Improving a minibinder against an actinomycete HPt domain

A phenylalanine, with methionines and arginines for neighbors, marks the largely helical site considered here. The target is an HPt (histidine-containing phosphotransfer) domain-containing protein from Actinomycetes, and the binder has 66 residues.

Target sequence: MTTAPVIDTDALGRLGEQLGDPEVLCGFIRRYEKMLDQRVERLHHALNTQDHEDWMDAVLSLKTSSAMAGAAALSQLAAELQDHLAKRPPDPVRWPVTDCLDSVMAKLRHLAKETARQLQLFLDRLSGGSQPA

Starting binder: MTALEFARDAFKELKELKKKGKYEEAKKRLEELEKEFYKSSYKDELPGNDDLLLDVLEEFVNERKN

This is the structural model for those sequences.
Amino acid sequence: MTTAPVIDTDALGRLGEQLGDPEVLCGFIRRYEKMLDQRVERLHHALNTQDHEDWMDAVLSLKTSSAMAGAAALSQLAAELQDHLAKRPPDPVRWPVTDCLDSVMAKLRHLAKETARQLQLFLDRLSGGSQPA
Amino acid sequence: MTALEFARDAFKELKELKKKGKYEEAKKRLEELEKEFYKSSYKDELPGNDDLLLDVLEEFVNERKN
Repeated sequence: MTTAPVIDTDALGRLGEQLGDPEVLCGFIRRYEKMLDQRVERLHHALNTQDHEDWMDAVLSLKTSSAMAGAAALSQLAAELQDHLAKRPPDPVRWPVTDCLDSVMAKLRHLAKETARQLQLFLDRLSGGSQPA
Repeated sequence: MTALEFARDAFKELKELKKKGKYEEAKKRLEELEKEFYKSSYKDELPGNDDLLLDVLEEFVNERKN
């Protein structure tokens, strides 16, 4: 179970400073949100078909994009899954990940939805209502 | 220079061209910046995510907001 926050707003603030433009930050976050479901489903597909090269690539992509976007809890969960997958060499007869696949994917999808929801709230604060600098 | 610093500088340059109404120059410049991005090690900083920054840049150049 992760102890990281769902969204690290300090990290998002630093990303915005590095990009130098709040419109650019918003574009990046929106792009991350758009791709997030695809990244999770790519991982699901790779796990379901026992494609060990693709699931290692898929979990790395999820981890690194989440770390960059300030999605700290999701990045931590992806890193934990990455470590778990690396410890289990492929065994065509026994594949214990498939026995737990529904549970792992339910946790990932739930956290991804919470991540997207909180990122959308962050975007609303950047572009919406009252936003004094 | 990091990939984020590259993207920041690219956005500033493209934004100025669009602000001056130089949309065709912005498109040509984006092509040059994309080539520079792929020739460098910037894509290695974002494994499996190299298209994220470039897609944001492309959407920005093609946007007719200003």

Every structure and binding outcome here is computed, and nothing has been measured. Each mutant is made from the best binder so far, called the baseline, and compared with it.

1. Leu46→Ile changes a binder loop residue that rests against target Met68. Computed binding stays about level, and the baseline is kept. Isoleucine reaches the same methionine, although binder Leu53 loses touch with it.

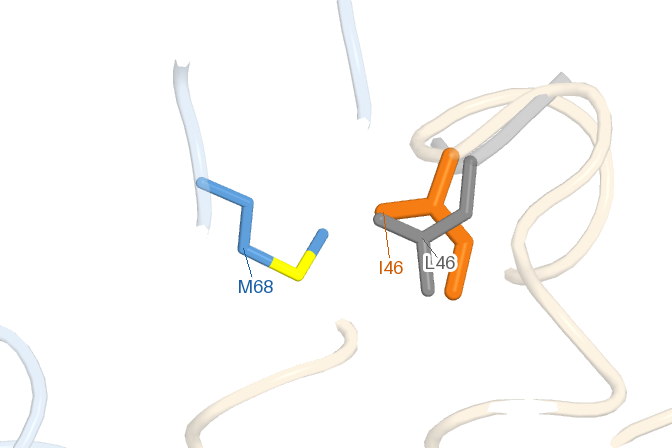
Leu46→Ile beside target Met68, with the old side chain gray, the new one orange and target residues blue. Only one of the repeated predictions is pictured each time, with dashes for its possible hydrogen bonds; only those that persist from model to model count as bonds in the text.

2. Glu5→Gln + Lys65→Ser replaces a first-helix glutamate with no lasting target contact and a loop lysine salt-bridged to target Glu23. The modelled interaction is essentially unchanged. Neither new residue engages the target, so that salt bridge seems dispensable. The mutant is set aside.

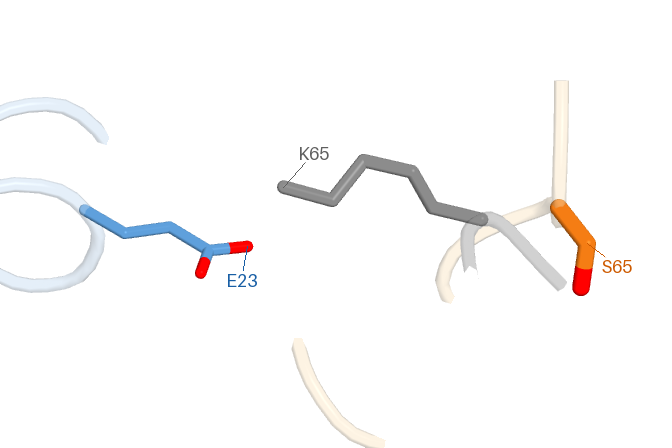
Lys65→Ser near target Glu23.

3. Arg8→Lys + Leu46→Phe + Asp55→Asn spans the interface. Binder Arg8 lies against target Gln18 and Leu19, Leu46 meets target Met68, and Asp55 pairs with target Arg31. Computed binding goes down. The mutant cannot be placed reliably on the target. Removing the charge opposite Arg31 is one possible cause, but the mutations are not separated.

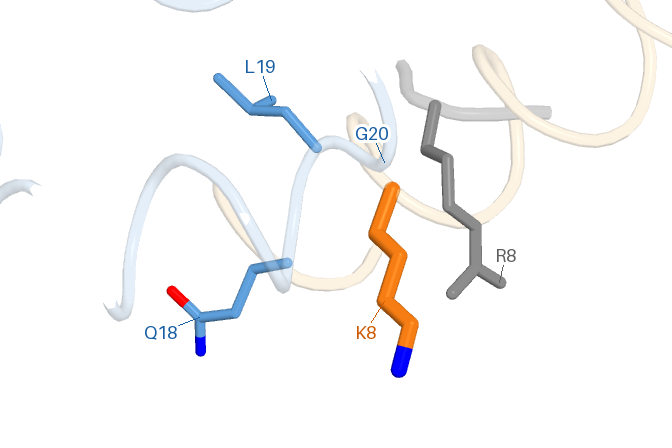
Arg8→Lys with target Gln18, Leu19 and Gly20.

4. Arg8→Phe + Glu59→Arg alters the same arginine beside target Gln18 and Leu19, plus a fourth-helix glutamate without a steady partner. The pair is computed to be unfavorable. Its binding geometry is uncertain, so contacts offer no explanation.

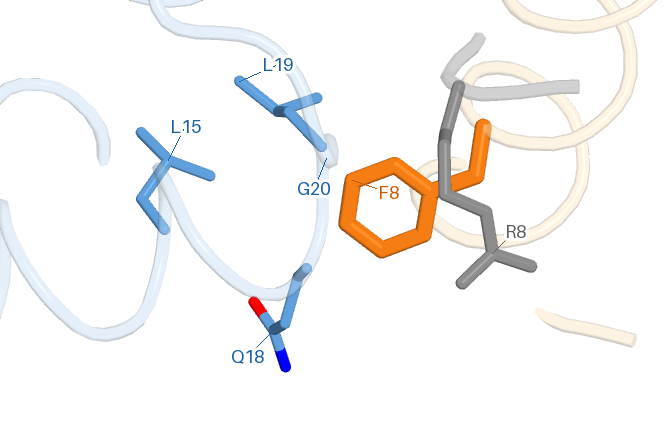
Arg8→Phe with target Leu15, Gln18 and Leu19.

5. Asn49→Phe + Leu52→Ile falls in the binder's fourth helix. Asn49 hydrogen-bonds to target Arg39, Thr64 and the Ser61 backbone, while Leu52 leans on target Phe28 and Arg31. The result is computed to be about neutral, leaving the baseline in place. Phe49 meets target Phe28 and Met68, Ile52 adds target Tyr32, and the binder's Gly48 backbone bonds to Arg39. New packing may roughly offset the lost polar bonds.

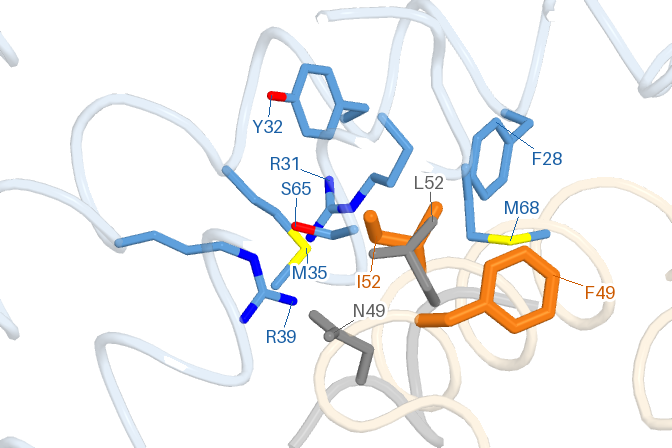
Asn49→Phe + Leu52→Ile among target Phe28, Arg31, Tyr32 and Met68.

6. Leu46→Ile + Leu52→Ile exchanges the leucine on target Met68 and the one on target Phe28 and Arg31. The modelled interaction gets stronger, and this becomes the baseline. Both isoleucines keep those partners, and Ile52 again reaches target Tyr32. The bond from binder Gly48 to target Arg39 returns, while binder Leu53 leaves Met68. Branching nearer the backbone may fit this surface better, though Ile46 alone made little difference and Ile52 is untested alone.

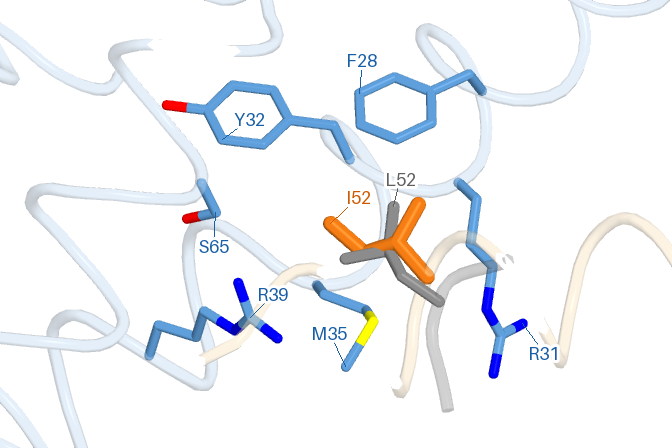
Leu52→Ile among target Phe28, Arg31, Tyr32 and Arg39.

7. Asn49→Gly removes a side chain that now bonds to the target's Thr64 backbone and touches its Ser65 and Met68. Computed binding goes up sharply, and the glycine is carried forward. Gly49 only grazes the target, but binder Asp51 gains a salt bridge to target Arg39. Binder Leu4 loses Met68, and binder Pro47 loses a backbone bond to Thr64. Freed space or backbone flexibility probably lets the helix settle into a better position.

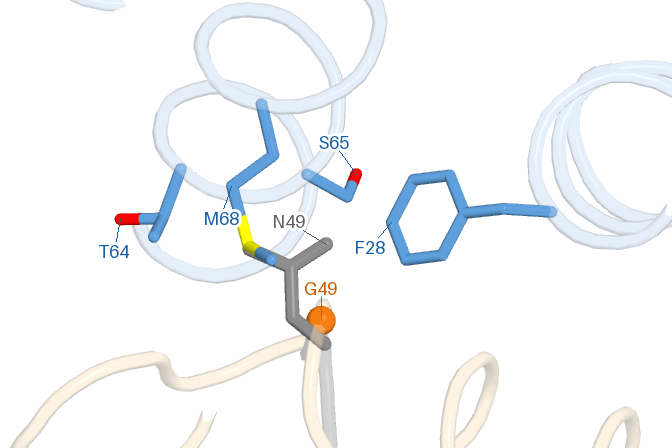
Asn49→Gly with target Phe28, Thr64, Ser65 and Met68.

8. Asp51→Glu lengthens the acid paired with target Arg39. It is expected neither to help nor to hurt, and aspartate stays. Glutamate forms the same bridge, suggesting that charge matters more than reach.

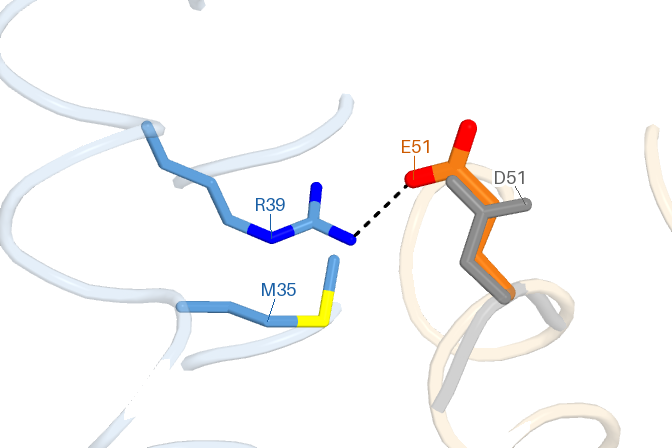
Asp51→Glu beside target Met35 and Arg39.

9. Asp51→Pro puts an uncharged ring in place of that partner of target Arg39. The modelled interaction gets much weaker. Proline makes no stable contact, and binder Asp50 takes over the salt bridge. However, binder Gly48 loses its bond to Arg39, and binder Ile52 parts from target Arg31. Proline's constrained backbone may distort this stretch more than a substitute bridge can repay.

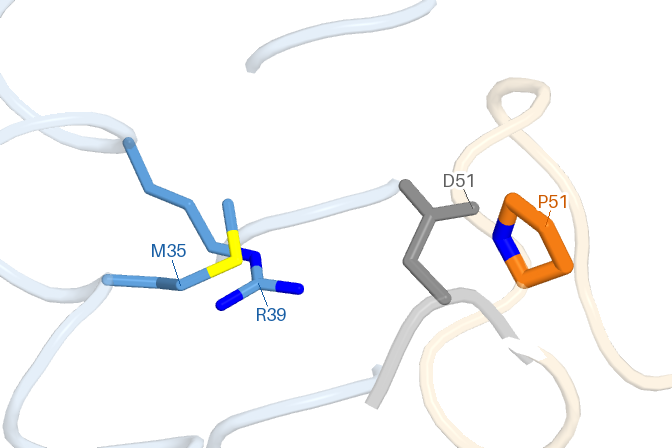
Asp51→Pro beside target Met35 and Arg39.

10. Gly49→Asp + Asp55→Ser changes the glycine that skims target Phe28, Arg39, Ser65 and Met68, and the acid paired with target Arg31. This is expected to hurt badly. No dependable bound arrangement emerges. Crowding at binder position 49, the missing charge at 55, or both could be responsible.

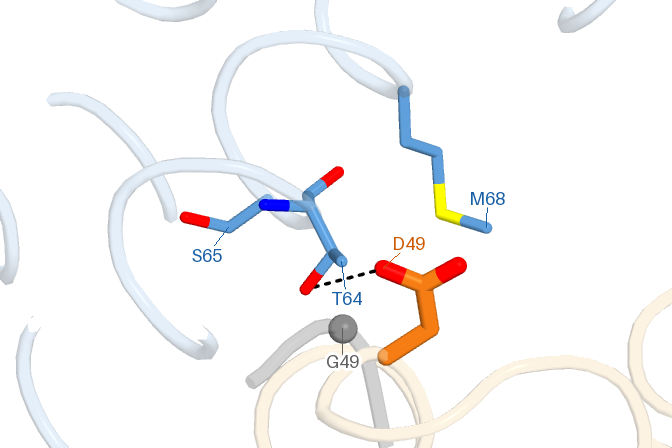
Gly49→Asp with target Thr64, Ser65 and Met68.

11. Ile46→Leu + Asp51→Glu revisits the residues facing target Met68 and Arg39. Computed binding drops. Both contacts survive, so they do not explain the loss. Since Glu51 alone was about neutral, the result suggests a preference for isoleucine at binder position 46 in this background.

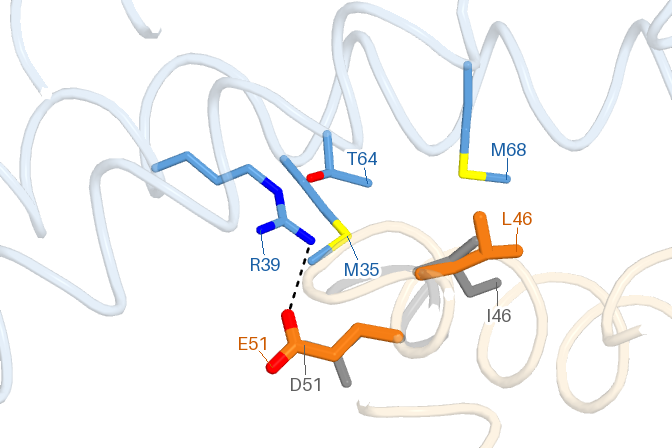
Ile46→Leu + Asp51→Glu with target Met35, Arg39, Thr64 and Met68.

12. Leu4→Ser + Ala7→Leu lies in the binder's first helix, where Leu4 contacts target Leu15 and Gln18, and Ala7 just brushes target Leu19. The combination is computed to be strongly unfavorable. Its placement on the target is unresolved. Serine may give up useful hydrophobic cover, or leucine may fit poorly at position 7.

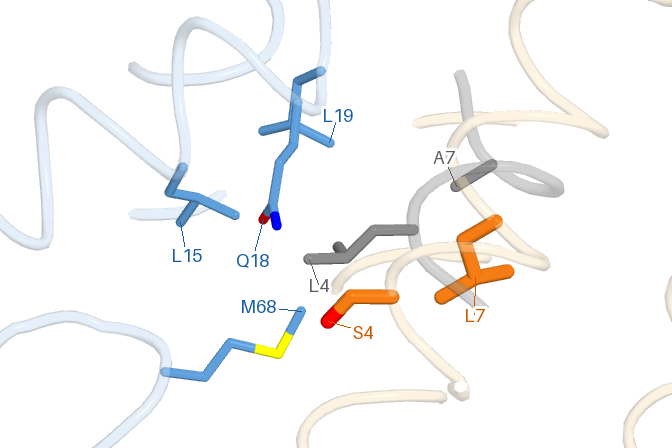
Leu4→Ser + Ala7→Leu with target Leu15, Gln18 and Leu19.

13. Pro47→Ile + Gly49→Asn replaces the loop proline lying on target Leu60 and Thr64, and the glycine close to target Ser65 and Met68. Computed binding falls steeply. Ile47 keeps Leu60 and bonds to Thr64 through its backbone, and Asn49 regains its previous contacts, but binder Ile46 comes off Met68. Undoing the favorable glycine probably accounts for much of the loss, leaving the proline's share unknown.

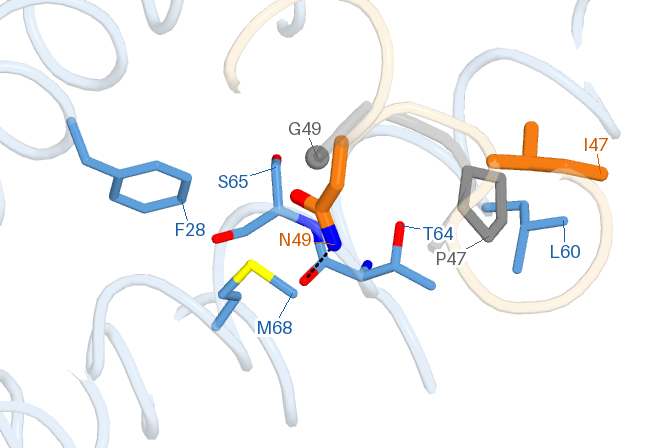
Pro47→Ile + Gly49→Asn with target Leu60, Thr64, Ser65 and Met68.

14. Pro47→Gln + Ile52→Leu + Val56→Ile changes the proline on target Leu60 and Thr64, the isoleucine on target Phe28, Arg31 and Tyr32, and the valine on target Gly27 and Phe28. A far weaker modelled interaction results, with no trustworthy geometry. Packing around Phe28 may be sensitive to shape, but no single mutation can be blamed.

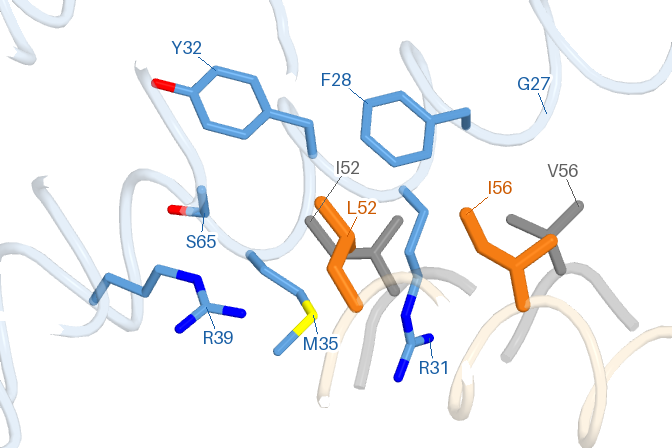
Ile52→Leu + Val56→Ile with target Gly27, Phe28, Arg31 and Tyr32.

15. Arg8→Gln + Lys15→Ala + Asp51→Glu affects the arginine against target Gln18 and Leu19, and the salt bridges to target Asp21 and Arg39. Together they are expected to hurt greatly. The prediction does not settle on a clear complex. Glu51 was tolerated alone, so suspicion falls on the loss of one or both basic residues.

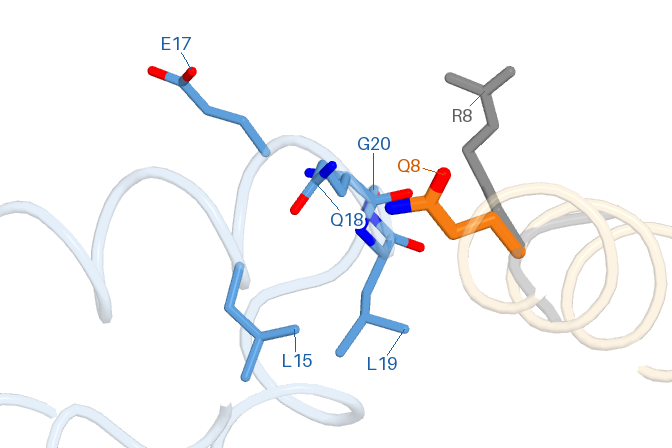
Arg8→Gln, overlaid on the baseline's pose, with target Leu15, Gln18 and Leu19.

16. Ala7→Ile + Glu34→Lys + Asp50→Gly enlarges the alanine at the edge of target Leu19 and changes second- and fourth-helix residues that lack steady target contacts. Computed binding goes up, making this the baseline. Ile7 now sits against Leu19, while Lys34 and Gly50 remain unengaged. Binder Phe11, Ile52 and Leu53 gain contact with target Asp21, Arg39 and Leu19, respectively. Better burial of Leu19 is a plausible reason, though the gain belongs to the whole set.

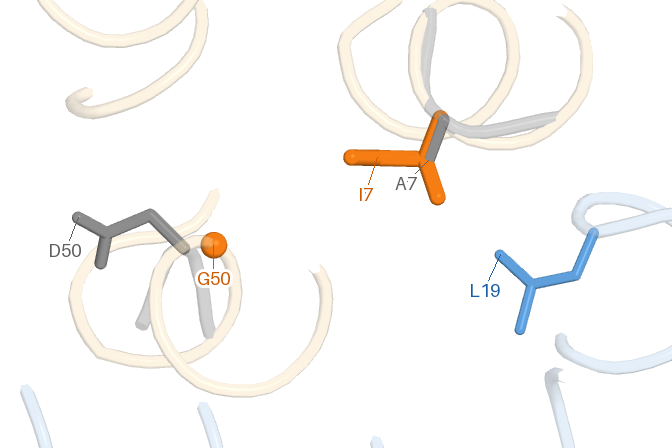
Ala7→Ile + Asp50→Gly, shown with target Leu19.

The best design overall is mutant 16, carrying Ala7→Ile + Glu34→Lys + Leu46→Ile + Asn49→Gly + Asp50→Gly + Leu52→Ile. Its interface is confidently predicted, and its computed binding is far better than the starting binder's.

Final binder: MTALEFIRDAFKELKELKKKGKYEEAKKRLEELKKEFYKSSYKDEIPGGGDILLDVLEEFVNERKN

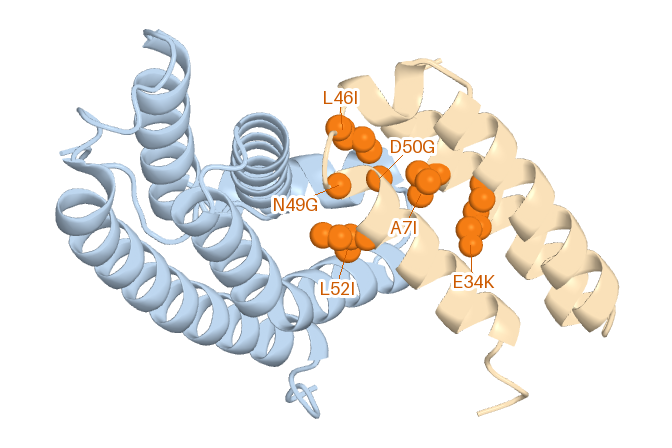
The whole final complex, with the target pale blue, the binder pale orange and side chains that differ from the start as orange spheres.

The predictions favor a hydrophobic center bordered by complementary charges. In the binder's fourth helix, Ile52 covers target Phe28, Tyr32 and Met35, supported by the nonpolar Leu53 and Val56. In the preceding loop, Ile46 meets target Met68, and Pro47 meets target Leu60 and Thr64. In the first helix, Leu4, Ile7 and Arg8 cover the target's Leu15 and Leu19 patch, and Phe11 lies on target Val24. Around this center, either acid at binder position 51 pairs with target Arg39, binder Asp55 and Glu59 with target Arg31, and binder Lys15 with target Asp21.

The clearest predicted preference is glycine at binder position 49, even though asparagine there touches the target more. The models argue against proline at 51 and, less directly, against returning to leucine at 46. Replacing binder Leu4, Arg8, Lys15, Pro47, Asp55 or Val56 also looks risky, although each was changed only alongside other mutations.